# Fitting a nanobody to an mRNA interferase

This site on an mRNA interferase from Pseudomonadota posed a mixed chemical problem. Its strands displayed tryptophan, valine and methionine beside hydroxyl-bearing and charged side chains. Covering such a surface buries nonpolar atoms, but also strips water from polar groups that then need new partners.

Target sequence: MLRGEVWWVEFEPAVGSEIRKTRPAVIVSNDAANRNLSRVVVVPVTSSAGRQYPGEAVVTVGGQSSKAMADQIMAADKSRLKTRMGALSKAQMLAVEDAIRVHLALAR

Starting nanobody (VHH) sequence: QVQLVESGGGLVQAGDSLRLSCAASGRPNPATIMGWFRQALGKEREFVAVIIVAAGVTYYTDSVKGRFTISRDNAKNTVYLQMNSLKPEDTAVYYCARTDRWIDDPPTGLEEYQYWGQGTQVTVSS

Predicted starting complex, target first:
Amino acid sequence: MLRGEVWWVEFEPAVGSEIRKTRPAVIVSNDAANRNLSRVVVVPVTSSAGRQYPGEAVVTVGGQSSKAMADQIMAADKSRLKTRMGALSKAQMLAVEDAIRVHLALAR
Amino acid sequence: QVQLVESGGGLVQAGDSLRLSCAASGRPNPATIMGWFRQALGKEREFVAVIIVAAGVTYYTDSVKGRFTISRDNAKNTVYLQMNSLKPEDTAVYYCARTDRWIDDPPTGLEEYQYWGQGTQVTVSS
Repeated sequence: MLRGEVWWVEFEPAVGSEIRKTRPAVIVSNDAANRNLSRVVVVPVTSSAGRQYPGEAVVTVGGQSSKAMADQIMAADKSRLKTRMGALSKAQMLAVEDAIRVHLALAR
Repeated sequence: QVQLVESGGGLVQAGDSLRLSCAASGRPNPATIMGWFRQALGKEREFVAVIIVAAGVTYYTDSVKGRFTISRDNAKNTVYLQMNSLKPEDTAVYYCARTDRWIDDPPTGLEEYQYWGQGTQVTVSS
């Protein structure tokens, strides 16, 4: 489980407006944390076409254009990560990082 | 091109069990979703059960929860539907469906599926 990898992640059980069901998500936590903790930090991906919000990044998952939703960033126990689908390109990871910065109001 | 072949349909009595099989000719990719839909005479085709093949995650329509189980055998590139406690209302043509394009809400809509089998008849007599 490495930073930039895309996995099928189980988001159930969920509460309220939290992301639900099993969907692709990109690992955004650093690899030292990924090696040493029982959990990773992920950004869920949606297949939905439509307007891209500033807290979203366009990515390619399963050979199709998708959006990483930084507003749904969360810690996930490793048991929620079901299977690896692939990894984002360096450029796509930079776009995801920018979406996280915007959503979390982080300095550049 | 992916081809899907269903088998295992038949005539049974209420309370009986059947197991449907769907053999696929093309290997799944990490995004592949397969499932079962059914169409009763004079009705629209409806969602029964789907599986995210790589992850083994399953979803069911409410009317079959607890009675039907979808499963996979990756070595055989085959998906199964175990149908227990069958009711006359389960009478339909059952279709295997597959898509290699992932969808963030496992799809219950017919339009999301790229490949369809020929169908197998399941008839449950009272």

All structures and binding effects here were computed, and none was tested experimentally. Residues are numbered sequentially along each chain, without an antibody scheme. Every substitution was made in the binder, and each trial was built on and compared with the best design so far, called the working design.

## The binder loops across the target's strands

In trial 1, p.Pro30Ser + p.Asp104Leu counted as a heavy loss for predicted binding. Binder Asp104, in CDR3, had formed a salt bridge with target Arg23 and hydrogen bonds with target Thr46 and Ser47. Leucine traded these for nonpolar contact and a backbone hydrogen bond to Arg23. Binder Ser30 kept proline's contacts and added a bond to the backbone of target Met85, so losing the carboxylate was the likelier cause.

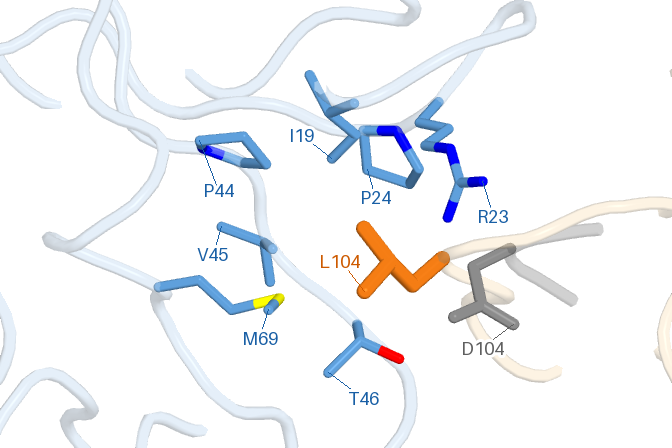
The p.Asp104Leu site, with the old side chain gray, the new one orange, and target residues including Arg23, Val45 and Thr46 blue. These views use one predicted model apiece and draw its polar contacts as dashes; the text follows the consensus of the predictions, so the two can differ.

Once the binder acquired p.Ala31Ser + p.Val57Thr in trial 2, the complex was predicted to be more stable. Threonine resembles valine in shape but carries a hydroxyl, and it stayed against target Thr22 while adding a hydrogen bond to it. Binder position 31 only grazed the target before and after, and binder Arg101 gained contact with target Gln64. The new bond plausibly helped, though neither substitution was tested alone. Both entered the working design.

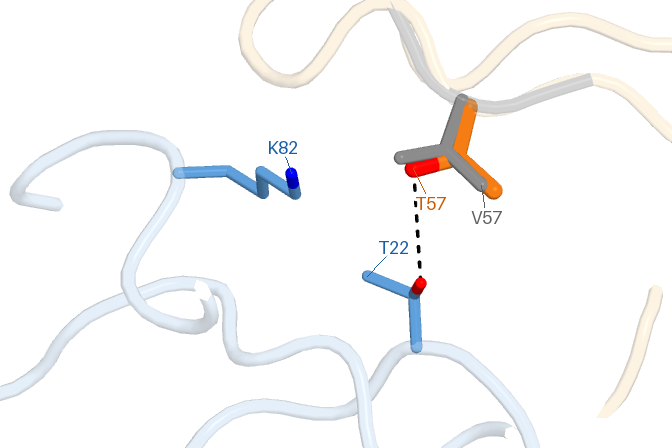
The p.Val57Thr site beside target Thr22 and Lys82.

When trial 3 introduced p.Ala54Ser, modelled binding stayed about the same. Serine rested against target Thr83, which alanine had only brushed, but the closer contact apparently added little. Alanine was retained.

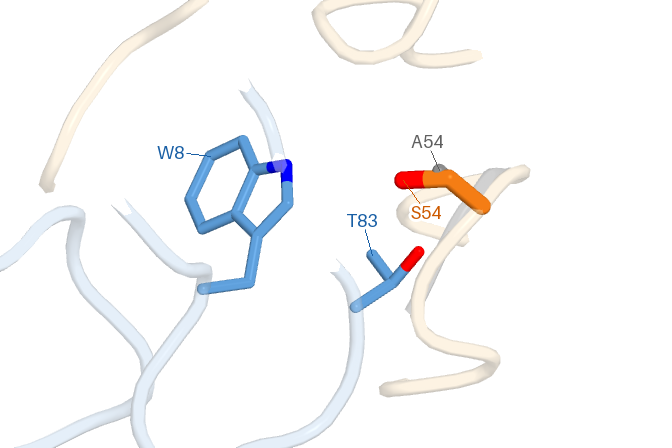
The p.Ala54Ser site with target Trp8 and Thr83.

Given p.Thr57Asn + p.Pro106Tyr, the trial 4 variant was expected to roughly equal the working design. Asparagine kept the hydrogen bond to target Thr22 and added one to target Glu10, while tyrosine gave up proline's contact with target Lys21. Gain and loss may have cancelled, and neither substitution was kept.

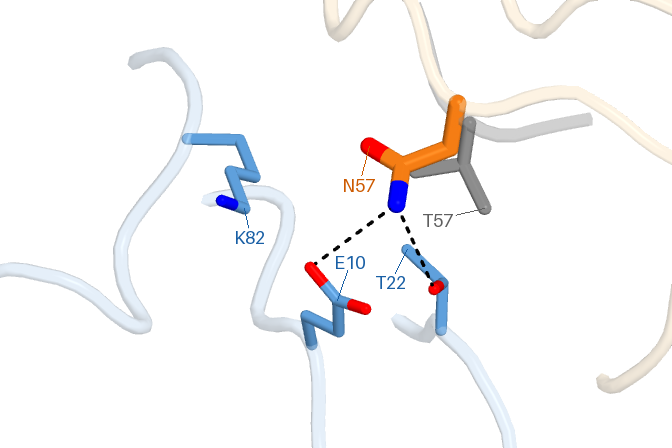
The p.Thr57Asn site with target Glu10, Thr22 and Lys82.

## CDR2 and CDR3, from target Thr83 to Arg23

Trial 5, p.Ala54Tyr + p.Asp104Trp, was a loss for predicted binding. Tyrosine lay against target Thr83, and tryptophan spread over target Ile19, Arg23, Val45, Thr46 and Met69. The broader coverage probably failed to repay the loss of aspartate's salt bridge and side-chain hydrogen bonds.

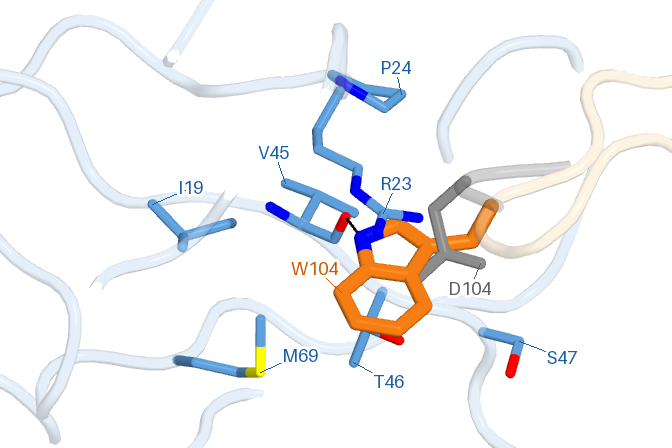
The p.Asp104Trp site among target residues including Ile19, Arg23, Thr46 and Met69.

With p.Gly109Pro in trial 6, the modelled complex was about as stable as before. Neither residue made lasting contact with the target. Nearby binder residues gained contacts, including a backbone hydrogen bond from Pro106 to target Lys21, but these brought no clear benefit, and glycine stayed.

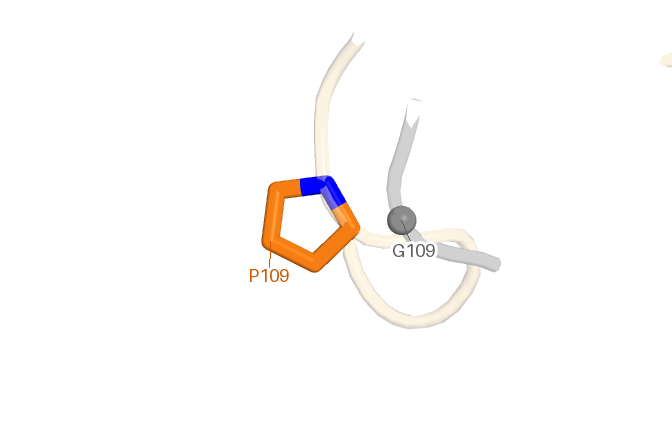
The p.Gly109Pro site, with no target residue near enough to draw.

When p.Ala54Lys + p.Ala55Gly was introduced in trial 7, predicted binding weakened greatly. The methyl group of binder Ala55 had sat against target Trp8. Glycine lost that contact and bonded through its backbone to target Thr83, while lysine hardly reached the target. Binder Thr57 also lost its hydrogen bond to target Thr22, suggesting that the pair had unsettled CDR2.

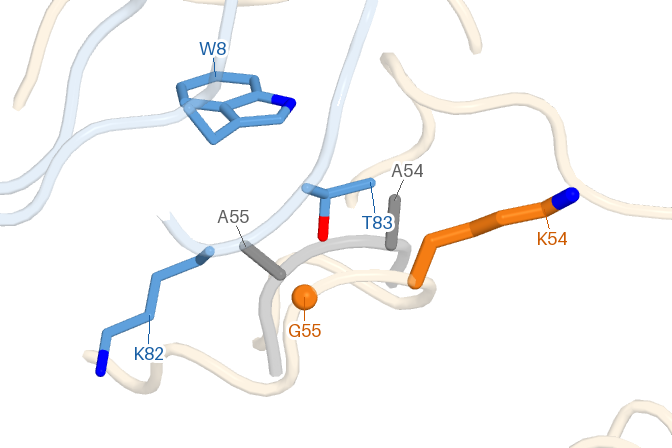
The p.Ala54Lys + p.Ala55Gly sites with target Trp8, Lys82 and Thr83.

Given p.Arg101Tyr + p.Asp104Trp, the trial 8 variant was expected to fall far short of the working design. Tyrosine preserved arginine's contact with target Gln64. Tryptophan again sacrificed the salt bridge to target Arg23 and the bonds to target Thr46 and Ser47, a likely penalty. The contacts did not explain why this pair fared worse than that of trial 5.

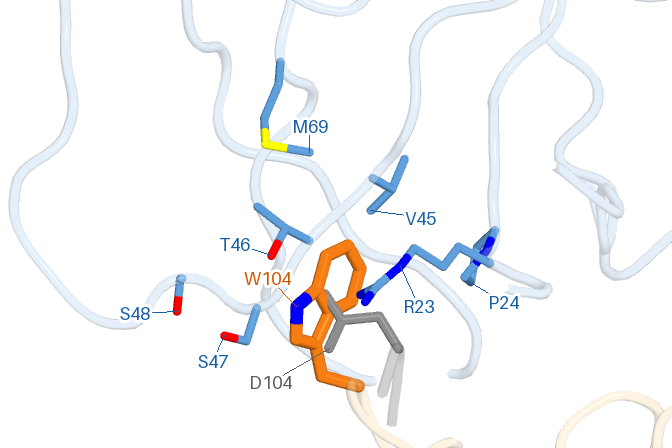
The p.Asp104Trp site with target residues including Arg23, Val45, Thr46 and Ser47.

In trial 9, p.Tyr59Val + p.Asp104Gly amounted to a severe loss for computed binding. Valine could not replace tyrosine's hydrogen bond to the backbone of target Thr22, and glycine kept none of aspartate's polar links. The binder shifted, with its Trp102 leaving target Trp8, Pro24 and Val45 and its Ile103 moving onto the latter two. The removed side chains may together have held it in register.

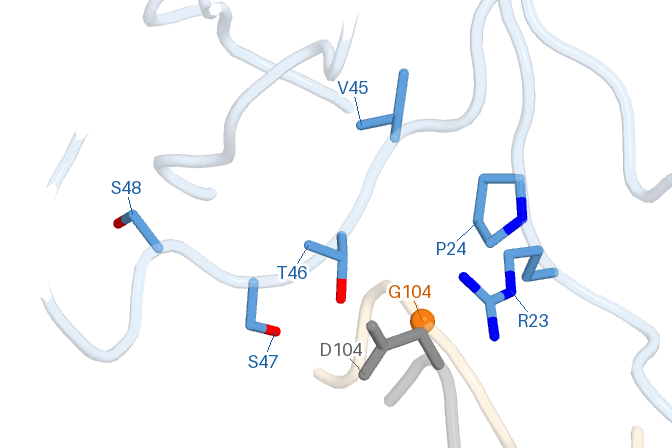
The p.Asp104Gly site facing target residues including Arg23, Thr46 and Ser47.

## The surface around target Trp8 and Met85

Once the binder acquired p.Ser31Phe + p.Thr57Ile in trial 10, the complex was predicted to be much less stable. Phenylalanine pressed against target Gly62 and Met85, while binder Pro30 lost contact with that methionine and binder Ala55 left target Trp8. Isoleucine still touched target Thr22 but lacked a hydroxyl to bond with it. Both added bulk and lost polarity could have contributed.

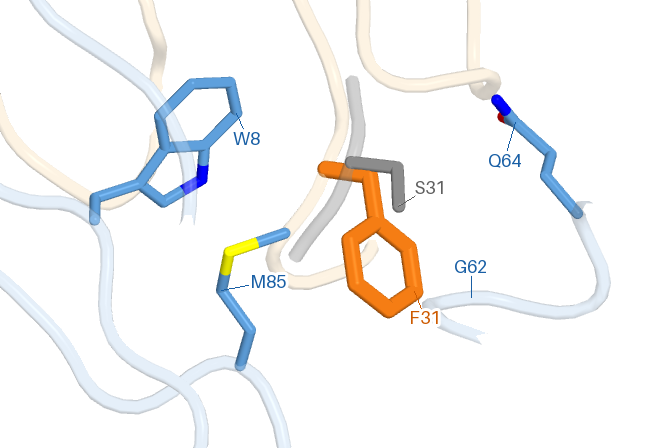
The p.Ser31Phe site with target Trp8, Gly62, Gln64 and Met85.

When trial 11 introduced p.Pro30Met + p.Ala55Trp, predicted binding fell sharply. Both original residues had touched target Trp8, proline through a backbone hydrogen bond and alanine through close packing. The variant could not be placed reliably on the target, so crowding by the larger side chains remained only a guess.

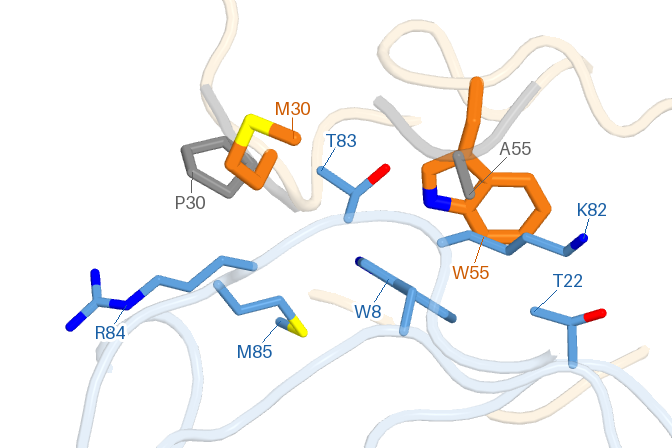
The p.Pro30Met + p.Ala55Trp sites with target residues including Trp8, Lys82 and Met85.

Given p.Trp102Phe + p.Ile103Met, the trial 12 variant was expected to surpass the working design. Phenylalanine occupied the same patch as tryptophan, formed by target Trp8, Pro24, Val45, Val61 and their polar neighbours. It gave up contact with target Met85 and a hydrogen bond to the Val61 backbone, while methionine, like isoleucine, only skimmed the surface. The smaller ring may have fitted more comfortably, but the contacts offered no clear reason for the gain. Both substitutions were carried forward.

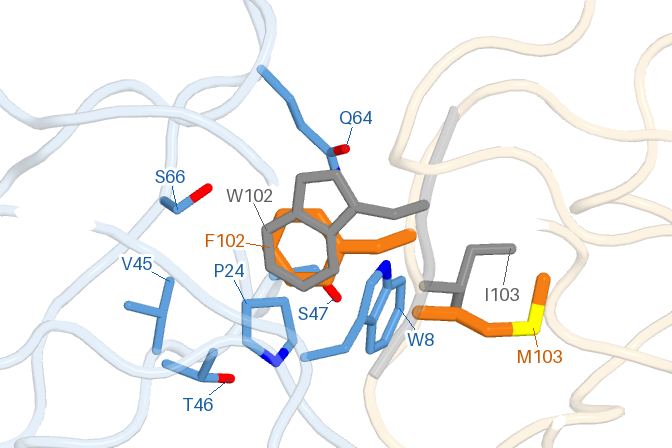
The p.Trp102Phe + p.Ile103Met sites with target residues including Trp8, Pro24, Val45 and Gln64.

## The edge at target Lys21 and Thr22

Trial 13, p.Ser31Ala + p.Tyr59Gly, was a setback for predicted binding. Alanine made the same glancing contacts as serine. Glycine, however, lost tyrosine's packing against target Lys21 and its bond to the backbone of target Thr22, and binder Asp104 lost its salt bridge to target Arg23. Removing the tyrosine seemed the more probable cause.

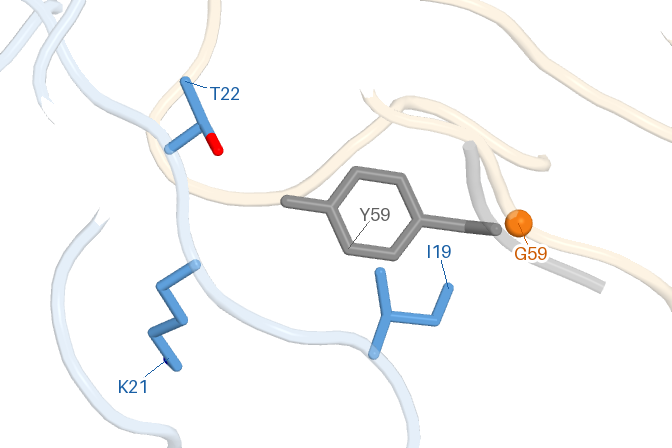
The p.Tyr59Gly site with target Ile19, Lys21 and Thr22.

With p.Pro107Glu in trial 14, the modelled complex became more stable. Proline had made no persistent target contact, whereas glutamate formed a salt bridge with target Lys21. Binder Asp104 also gained a backbone hydrogen bond to target Ser47, although binder Pro106 lost one to the lysine. This lone substitution earned the credit, most plausibly through charge pairing, and joined the working design.

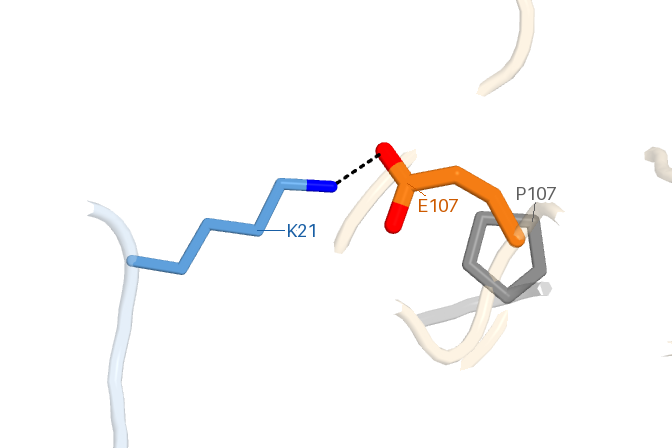
The p.Pro107Glu site beside target Lys21.

When p.Ala55Phe + p.Tyr59Pro was introduced in trial 15, computed binding weakened drastically. Phenylalanine lay against target Lys82 instead of Trp8, and proline kept none of tyrosine's contacts. Between them, binder Thr57 lost both its packing and its hydrogen bond with target Thr22, suggesting that this stretch of CDR2 had loosened its hold.

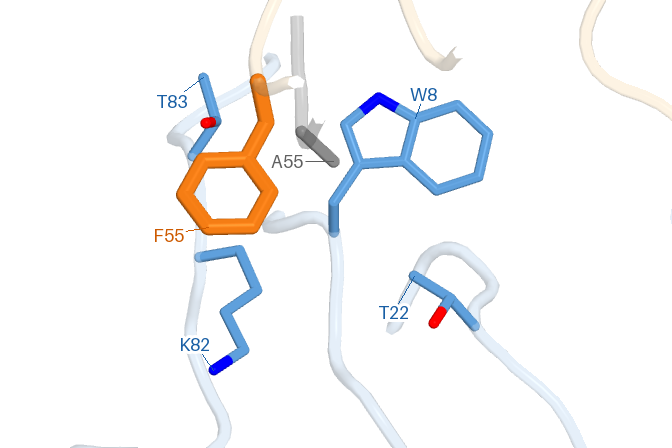
The p.Ala55Phe site with target Trp8, Thr22, Lys82 and Thr83.

## The flanks at target Gly62, Gln64 and Thr83

Given p.Ser31Tyr + p.Arg101Lys, the trial 16 variant was expected to trail the working design by a wide margin. Tyrosine reached target Val61, Gly62 and Met85 and bonded to the Gly62 backbone, while lysine largely withdrew from target Gln64. Binder Phe102 lost contact with target Trp8, Thr46 and Gln64, so new peripheral contacts apparently came at the expense of central ones.

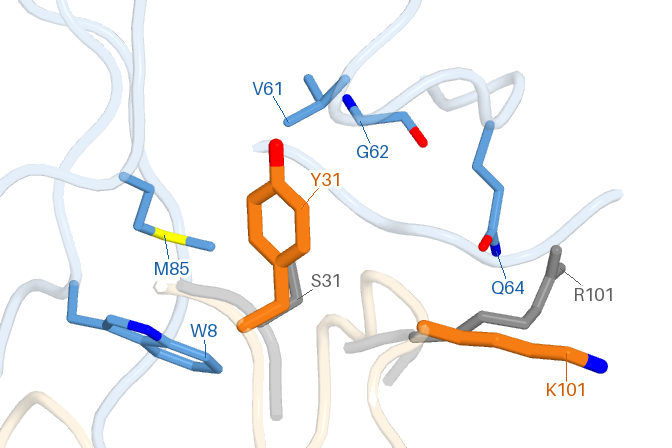
The p.Ser31Tyr + p.Arg101Lys sites with target Trp8, Val61, Gly62, Gln64 and Met85.

In trial 17, p.Ser31Val + p.Tyr59Gln counted as a large loss for predicted binding. Valine gained contact with target Gly62, but glutamine scarcely reached target Lys21, and binder positions 57 and 59 both lost their hydrogen bonds to target Thr22. Polarity alone seemed insufficient to replace tyrosine's rigid ring and reach.

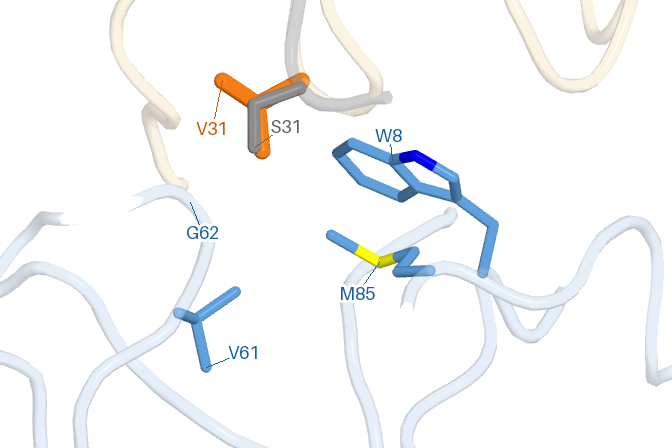
The p.Ser31Val site with target Trp8, Val61, Gly62 and Met85.

Once the binder acquired p.Ala54Pro + p.Arg101Asn in trial 18, the complex was predicted to be less stable. Proline sat more snugly against target Trp8 and Thr83 than alanine had, and asparagine maintained contact with target Gln64. These contacts left the decline unexplained, and the pair was dropped.

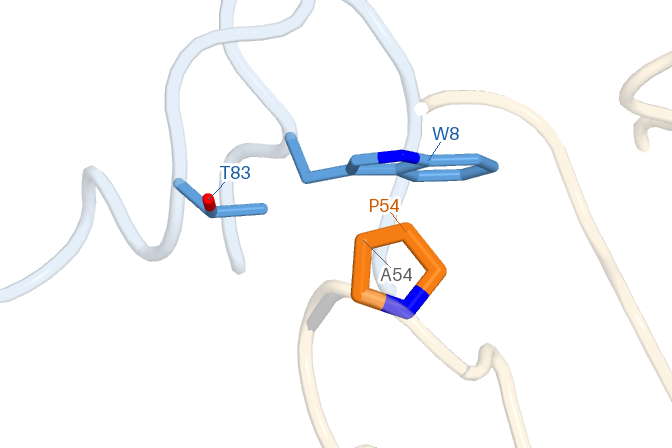
The p.Ala54Pro site with target Trp8 and Thr83.

## The interface as a whole

The best design came from trial 14 and carried p.Ala31Ser + p.Val57Thr + p.Trp102Phe + p.Ile103Met + p.Pro107Glu. It was predicted to bind far better than the starting nanobody, with a confidently modelled interface.

Final sequence: QVQLVESGGGLVQAGDSLRLSCAASGRPNPSTIMGWFRQALGKEREFVAVIIVAAGTTYYTDSVKGRFTISRDNAKNTVYLQMNSLKPEDTAVYYCARTDRFMDDPETGLEEYQYWGQGTQVTVSS

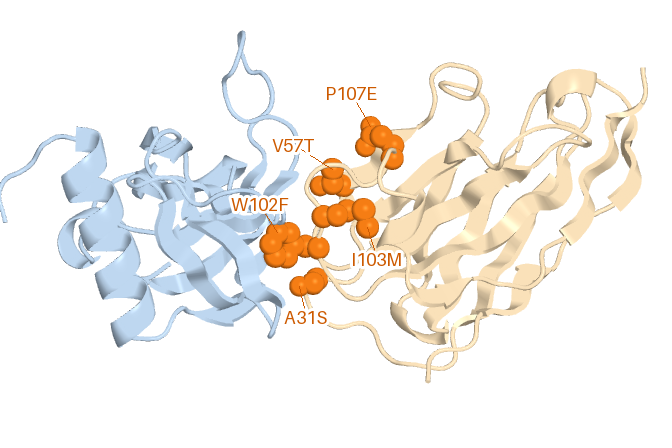
The final complex, with the target pale blue, the binder pale orange, and side chains that differ from the start shown as orange spheres.

In the binder's CDR3, the predictions favored an aromatic anchor followed by acidic residues. Phe102, introduced together with Met103, covered the patch around target Trp8, Pro24 and Val45. Binder Asp104 linked target Arg23, Thr46 and Ser47, while binder Glu107 and the unvaried Asp105 paired with target Lys21.

In CDR2, they favored Tyr59 and a small hydrogen-bonding residue at position 57, threonine or possibly asparagine, both engaging target Thr22. Around target Trp8 and Met85, they favored the compact binder residues Pro30, Ser31 and Ala55, alongside the unvaried Ile52.

The changes to avoid were inferred from paired substitutions, so individual blame remained uncertain. The predictions disfavored every variant that replaced binder Asp104, Tyr59, Ala55 or Pro30, or put a side chain larger than serine at position 31. Overall, they favored keeping the aromatic anchor seated and its surrounding polar bonds intact over adding bulk for extra contact.